# Side-chain swaps in a nanobody against 5-carboxymethyl-2-hydroxymuconate isomerase

The target was 5-carboxymethyl-2-hydroxymuconate isomerase from Gammaproteobacteria.

Target sequence: MPHCIIEYSEGLEASTAPADLINAVFQGALSSGLFTEPDIKTRALCYKHYQTGSKQQEFVHVTLKILSGRTIEQRSDLSEAVLKGLQVIELSDVSLTVEVCNMEKYSYAKAVQ

Starting nanobody, numbered sequentially: QVQLVESGGGLVQAGGSLRLSCAASRSDVEFLRMGWYRQAPGKQRELVADIYYGGLTTYADSVKGRFTIARDNAKNTAYLQMNSLKPEDTAVYYCNARLLFRSRDELWGQGTQVTVSS

Structure prediction before any mutation:
Amino acid sequence: MPHCIIEYSEGLEASTAPADLINAVFQGALSSGLFTEPDIKTRALCYKHYQTGSKQQEFVHVTLKILSGRTIEQRSDLSEAVLKGLQVIELSDVSLTVEVCNMEKYSYAKAVQ
Amino acid sequence: QVQLVESGGGLVQAGGSLRLSCAASRSDVEFLRMGWYRQAPGKQRELVADIYYGGLTTYADSVKGRFTIARDNAKNTAYLQMNSLKPEDTAVYYCNARLLFRSRDELWGQGTQVTVSS
């Protein structure tokens, strides 16, 4: 159920495999205490064209889409855990950001086939 | 009123092992993060290792491969296995924890002396 969407700058691929970003975010979300392992859906999107200030700093931004109804404290623990997961990789000279967005519970649909 | 109860320190020869424990004084709390910091005389307190509720761990570079942190969420207890101890590991070790889904305030133990003789 949590959709963990990673957006990153292409320059990171020189030193970091995208699979490592995906695993880091997955482990962070799991470590938050909010979700069971099978519910966590993580993916990454590479940005070829970007600007991040005058020095062209690399970036990783994670959007965590979760069902509504969690408290601010729960969402804060989630963003902290995911940020910590990214920091374990020990990336250098990179902007790391994580945000939590609510999905409307009563308009969300799911099926497993 | 939750407190962290620490145990397991002491005096050991270089190359030896110690196991630190840190347990909550109450069973009705859970922690997002548990871990240890250490402080040697005249030095700043530094992170040694921490572990998150779901198992995510980090280690200081100086202890990687020698120390292992684990937690038992059912017992609200964290363990630090310290192997291949060196005289430079001598310090007061402080358990640190943050409550799950609660205040951002951290809890600190009273500290446990670890002394490694050469």

The structures and binding effects described here are a prediction model's presumably reasonable guesses, and none was measured.

## Design 1: Y52→V/R98→G

Swapping the binder's Y52 in CDR2 for valine and R98 in CDR3 for glycine weakened predicted binding relative to the starting nanobody. The swaps removed an aromatic ring and a positive charge. Neither sequence could be placed reliably on the target, so no particular contact explained the difference. The starting nanobody remained the current lead.

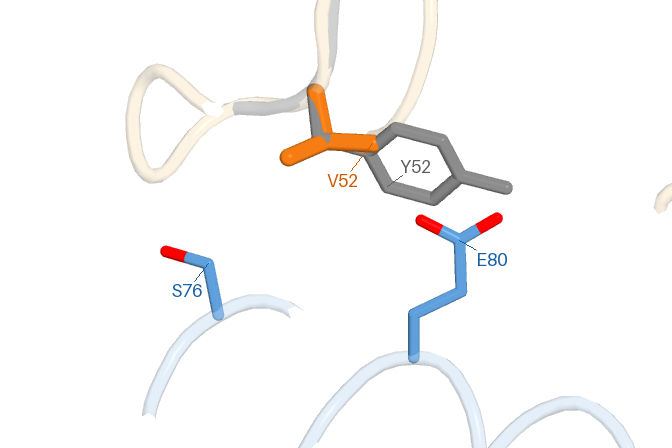
Y52→V near target S76 and E80, with the old binder laid onto the new pose, the old side chain in gray, the new one in orange and target residues in blue. The close-ups each come from a single predicted structure, whose polar contacts are dashed; the text follows the consensus of the predictions, so the two can differ.

## Design 2: L56→F

With phenylalanine in place of the binder's L56 in CDR2, predicted binding was weaker. The side chain stayed hydrophobic but became larger and more rigid. The binding position was uncertain both before and after, which left the cause unknown, and leucine was retained.

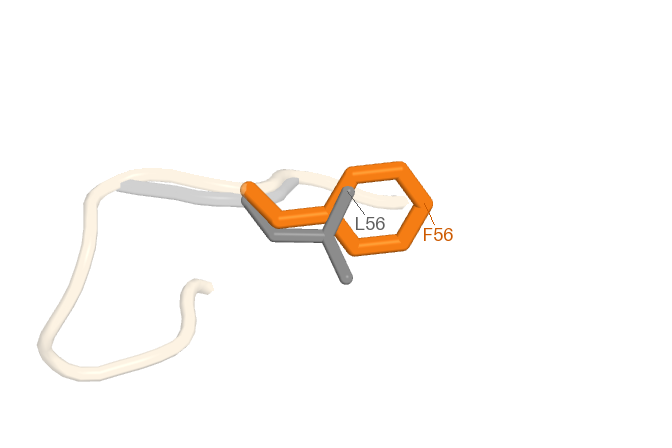
L56→F, with the old binder laid onto the new pose and no target residue near enough to draw.

## Design 3: Y53→R/F101→Y

Arginine at binder position 53 in CDR2, together with tyrosine at 101 in CDR3, gave weaker predicted binding than the current lead. One swap traded a ring for a flexible, charged chain, and the other added a hydroxyl to a ring. Again no trustworthy arrangement of the complex emerged, and neither swap could be singled out. The pair was dropped.

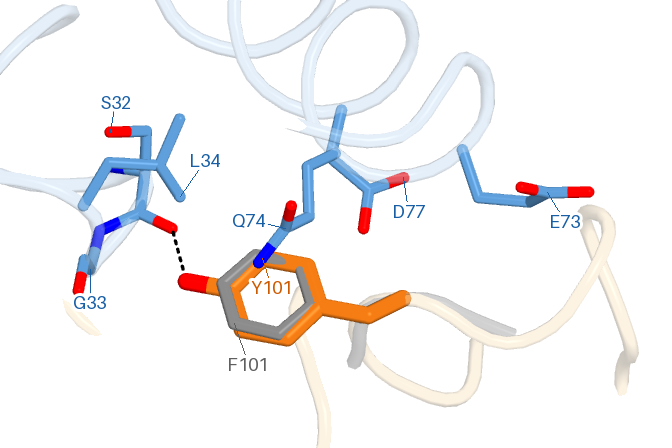
F101→Y with target S32, G33, L34, E73, Q74 and D77.

## Design 4: R33→F/F101→Y

Pairing R33→F in the binder's CDR1 with F101→Y in CDR3 made predicted binding stronger, and this design became the current lead. The nanobody now settled into a defined position. Its Y101 lay against target L34, Q74 and D77 and hydrogen-bonded to the backbone of target S32, G33 and L34, where a helix gives way to a loop. The backbone of Y101 also formed a hydrogen bond with target D77.

Binder F33 only grazed target E80. Although tyrosine had the richer contacts, it had also been present in design 3, so it did not guarantee a gain. Phenylalanine at 33 may have helped support the binder's own loops, but this comparison could not separate the swaps.

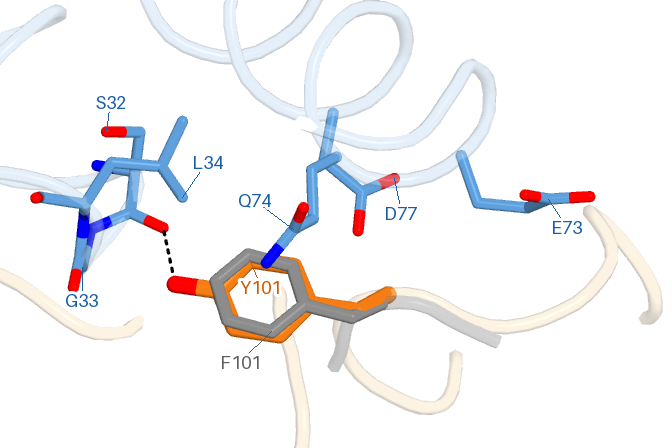
F101→Y alongside target S32, G33, L34, E73, Q74 and D77.

## Design 5: D50→G/Y52→R

Predicted binding became much weaker when the binder's D50 was changed to glycine and Y52 to arginine, both in CDR2. In the current lead, D50 formed a salt bridge with target K84, while Y52 hydrogen-bonded to target E80 and rested on A81 and K84.

The variant had no dependable placement. It had lost an acidic partner for target K84 and put a positive charge where a ring had covered that lysine. Either change could plausibly have disrupted the site, and neither was kept.

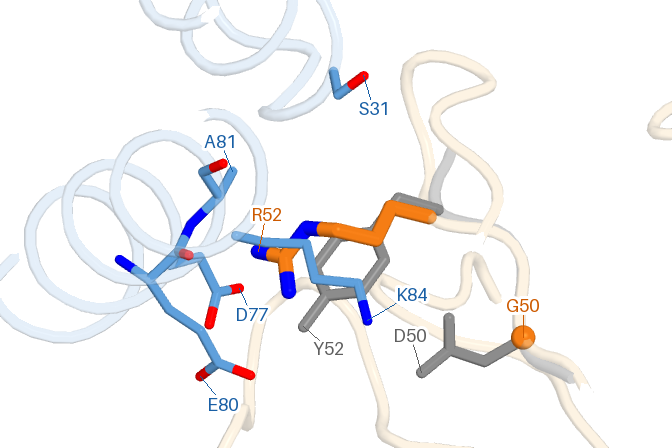
Y52→R and D50→G, laid onto the earlier design's pose, with target S31, D77, E80, A81 and K84.

## Design 6: Y53→T/L99→Y

Threonine at binder position 53 in CDR2 and tyrosine at 99 in CDR3 left predicted binding far weaker. Y53 had lain against target G33, and L99 had made only glancing contact with target D77. After the swaps, the complex was no longer well defined.

Glycine has no side chain, so it leaves backbone exposed for a flat ring to cover. Threonine may have been too short for that role, or the bulkier Y99 may have crowded its surroundings. The current lead was unchanged.

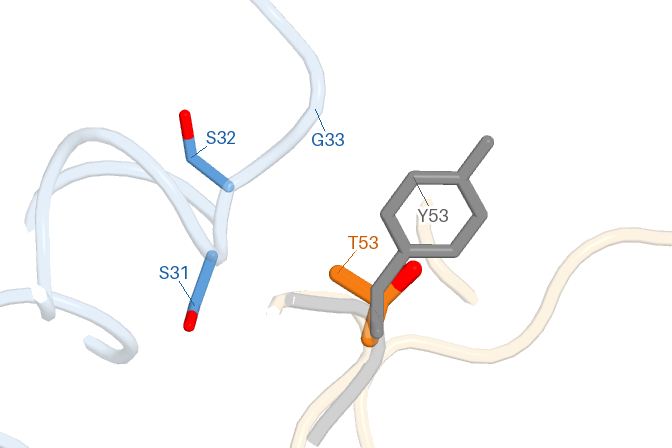
Y53→T, laid onto the earlier design's pose, with target S31, S32 and G33.

## Design 7: S103→G

Replacing the binder's S103 in CDR3 with glycine strengthened predicted binding. Serine had made no consistent contact with the target, and glycine merely brushed target E73, too little to explain the gain. Glycine can adopt backbone angles that other residues find costly, so it may have eased the turn near binder Y101. The swap was carried into the current lead.

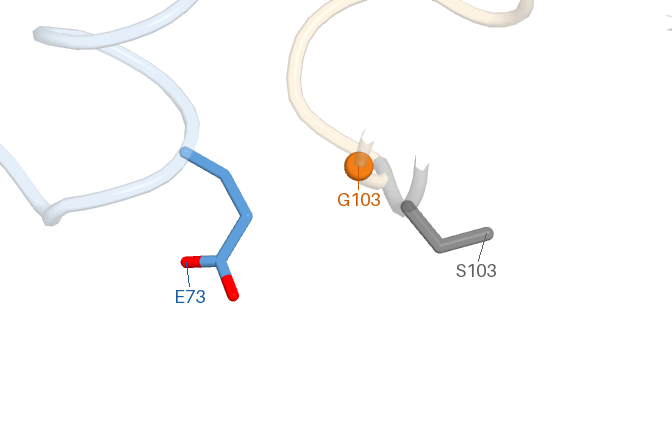
S103→G beside target E73.

## Design 8: Y52→W/R104→K

Predicted binding was stronger with tryptophan at binder position 52 in CDR2 and lysine at 104 in CDR3. Y52 had rested on target A81 and K84, and the larger W52 covered E80 as well. R104 had hydrogen-bonded to target S76, whereas K104 formed a salt bridge with E80.

A broad ring suits this helix surface, where a small alanine sits among long side chains with nonpolar stems. Lysine, in turn, complements the acidic tip of target E80. Either swap or both could have produced the gain. Nearby, binder Y53 picked up contact with target S31, and binder L56 shifted from target V88 to Q27. Both swaps joined the current lead.

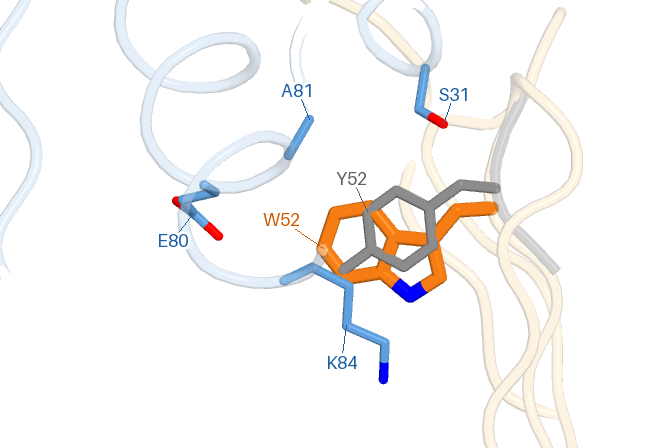
Y52→W with target S31, E80, A81 and K84.

## Design 9: Y101→E

Glutamate in place of the binder's Y101 in CDR3 made predicted binding much weaker. Tyrosine had fitted against target L34, Q74 and D77 while hydrogen-bonding to the backbone of S32 and G33. With glutamate, the nanobody could not be positioned reliably.

The swap removed a ring from a partly nonpolar site and introduced a negative charge near target D77. Lost packing and charge repulsion were both likely contributors. Tyrosine stayed.

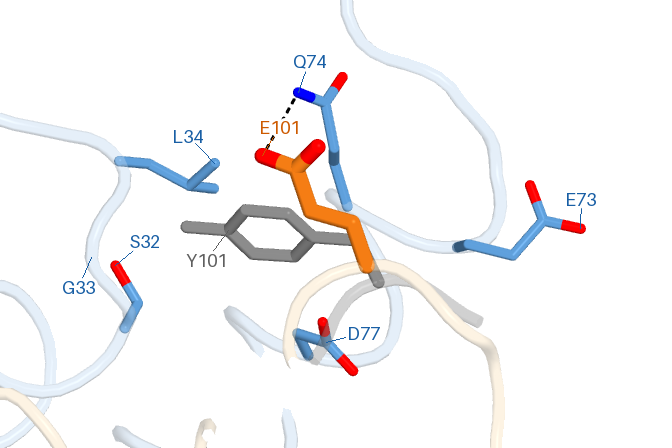
Y101→E with target S32, G33, L34, E73, Q74 and D77.

## Design 10: D105→E

Changing the binder's D105 in CDR3 to glutamate left predicted binding essentially unchanged. Neither residue made lasting contact with the target. Lengthening an acidic side chain while keeping its charge apparently mattered little here, and the current lead kept aspartate.

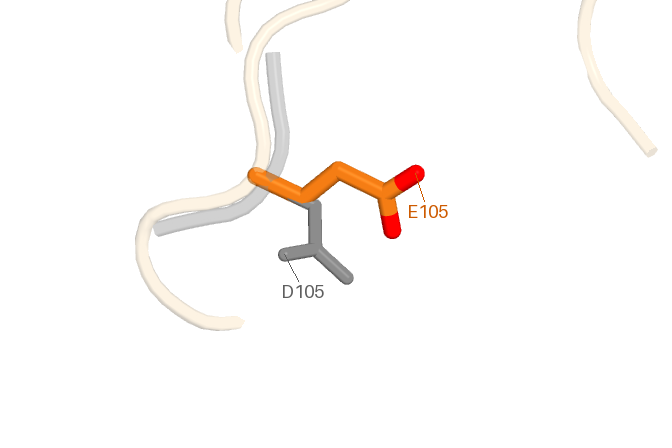
D105→E, with no target residue close enough to be shown.

## Design 11: T58→S

Serine at the binder's position 58 in CDR2 gave stronger predicted binding than threonine. Both hydrogen-bonded to target K84, so that bond alone did not explain the improvement.

The visible differences lay nearby. Binder L56 regained target V88 and left Q27, and binder Y53 lost its contact with target S31. Removing threonine's methyl group may have let CDR2 settle differently while preserving the hydroxyl for the lysine. This design became the current lead.

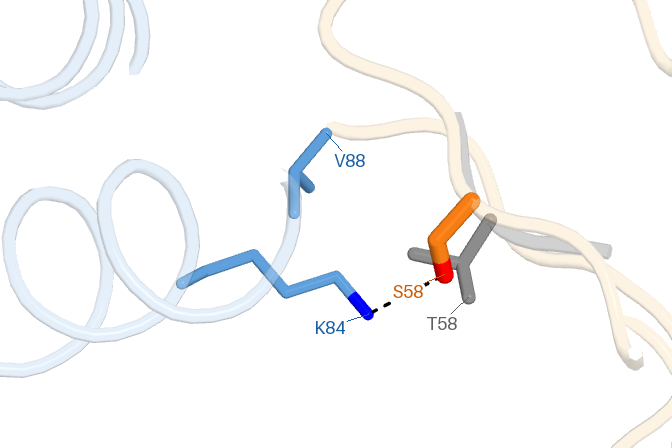
T58→S with target K84 and V88.

## Design 12: W52→Q

When the binder's W52 in CDR2 became glutamine, predicted binding was far weaker. Tryptophan had spread across target E80, A81 and K84, and without it no convincing complex was found.

Glutamine can form hydrogen bonds but offers little flat, nonpolar surface. Because this swap came alone, it gave the clearest evidence that the position favored a large ring. That reading also fitted the declines in the paired designs containing valine or arginine there. Tryptophan was retained.

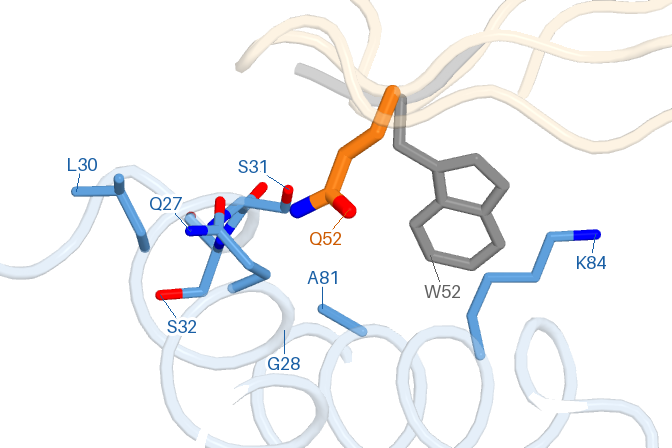
W52→Q, laid onto the earlier design's pose, with target Q27, G28, L30, S31, S32, A81 and K84.

## Design 13: G54→I/L56→A

Isoleucine at binder position 54 and alanine at 56, both in CDR2, weakened predicted binding greatly. G54 had just skimmed target L30 and S31, while L56 had nestled against target K84 and V88. The variant's position on the target was unresolved.

Isoleucine may have crowded the target helix or strained a turn that relied on glycine. Alanine was probably too short to reach the surface that leucine had covered. The two effects could not be separated, and the pair was discarded.

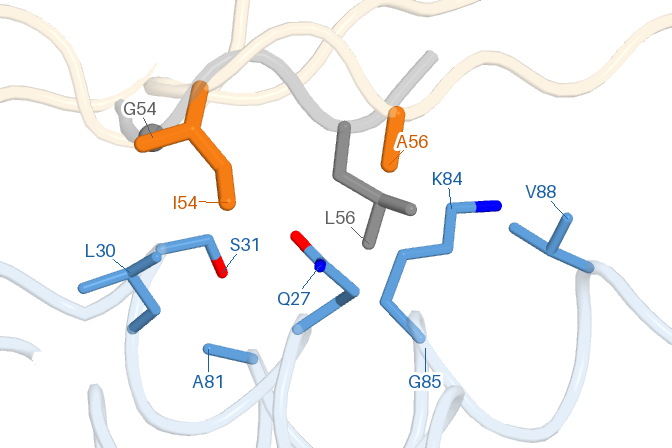
L56→A and G54→I with target Q27, L30, S31, A81, K84, G85 and V88.

## Design 14: Y101→F

Returning the binder's Y101 in CDR3 to phenylalanine left predicted binding about the same. The hydrogen bonds to the backbone of target S32 and G33 disappeared. The ring still lay against target L34, Q74 and D77, now also against G33, and the binder's backbone kept its hydrogen bond to D77.

Set beside the glutamate result, this suggested that the ring mattered more than its hydroxyl. It also hinted that R33→F had been important in design 4, although the surrounding sequence had since changed. The current lead kept tyrosine.

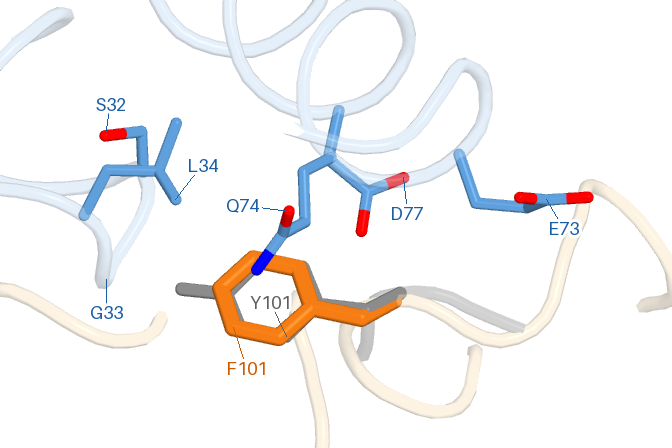
Y101→F with target S32, G33, L34, E73, Q74 and D77.

## Design 15: Y53→H/L56→V

Much weaker predicted binding followed the swaps of binder Y53 to histidine and L56 to valine in CDR2. The original residues had covered target G33 and target K84 and V88, respectively, and the variant lacked a reliable placement.

Histidine is smaller and more polar than tyrosine, and valine is shorter than leucine, so both may have fitted less closely. The result echoed earlier declines involving these positions, without showing which swap cost more. Neither was carried forward.

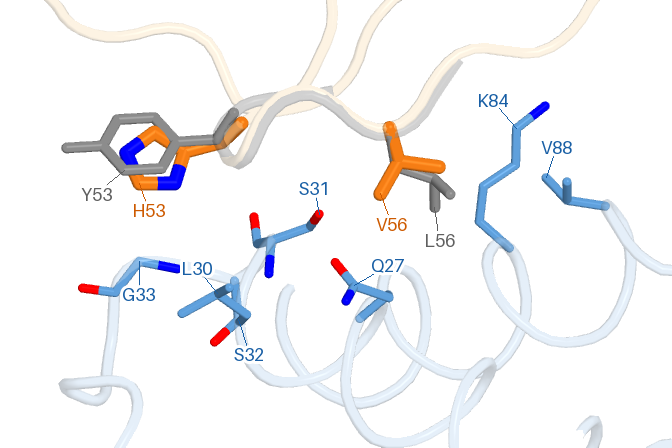
L56→V and Y53→H, laid onto the earlier design's pose, with target Q27, L30, S31, S32, G33, K84 and V88.

## Design 16: L99→Y/R102→N

With tyrosine at binder position 99 and asparagine at 102, both in CDR3, predicted binding was far weaker. L99 had only lightly touched target D77, and R102 had done the same with E73 and D77. Such sparse contacts did not readily explain why the complex became uncertain.

Arginine may have offered a general attraction to this acidic patch. L99→Y had also appeared in design 6, making crowding by tyrosine another candidate, though it was never tried alone. The current lead stood.

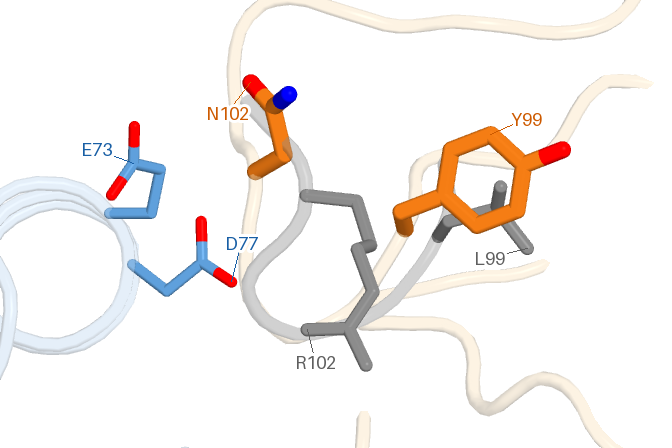
R102→N and L99→Y, laid onto the earlier design's pose, with target E73 and D77.

## The best design

Design 11 was the best overall, carrying R33→F/Y52→W/T58→S/F101→Y/S103→G/R104→K. Its predicted binding was much stronger than that of the starting nanobody, and its interface was modelled with confidence.

Final sequence: QVQLVESGGGLVQAGGSLRLSCAASRSDVEFLFMGWYRQAPGKQRELVADIWYGGLTSYADSVKGRFTIARDNAKNTAYLQMNSLKPEDTAVYYCNARLLYRGKDELWGQGTQVTVSS

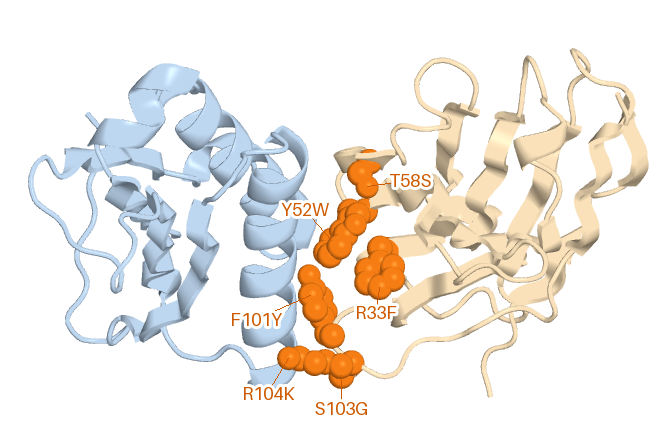
The whole final complex, with the target in pale blue, the binder in pale orange and the side chains that differ from the start as orange spheres.

## What this target wants from a binder

The predictions favored aromatic rings at two binder positions. Tryptophan at 52 covered the target helix at E80, A81 and K84, and tyrosine or phenylalanine at 101 fitted against target L34, Q74 and D77. Around them, binder Y53 covered target G33, L56 lay on target K84 and V88, and L32 rested on target D77.

The favored design also matched the target's charges. Binder R98 formed salt bridges with target D77 and E80, and K104 with E80. Target K84 was met by the acidic D50 and the hydroxyl of S58, where serine did better than threonine. At the edge, framework K64 paired with target E90, although binder D61 placed a like charge nearby. Glycine was preferred to serine at binder position 103, and phenylalanine at 33 accompanied the first well-defined complex.

The clearest changes to avoid were glutamine at binder position 52 and glutamate at 101, each of which replaced a ring with a polar chain. With less certainty, because the swaps came in pairs, the predictions also argued against shrinking binder Y53 or L56, enlarging G54 or L99, and removing the charges of D50, R98 or R102.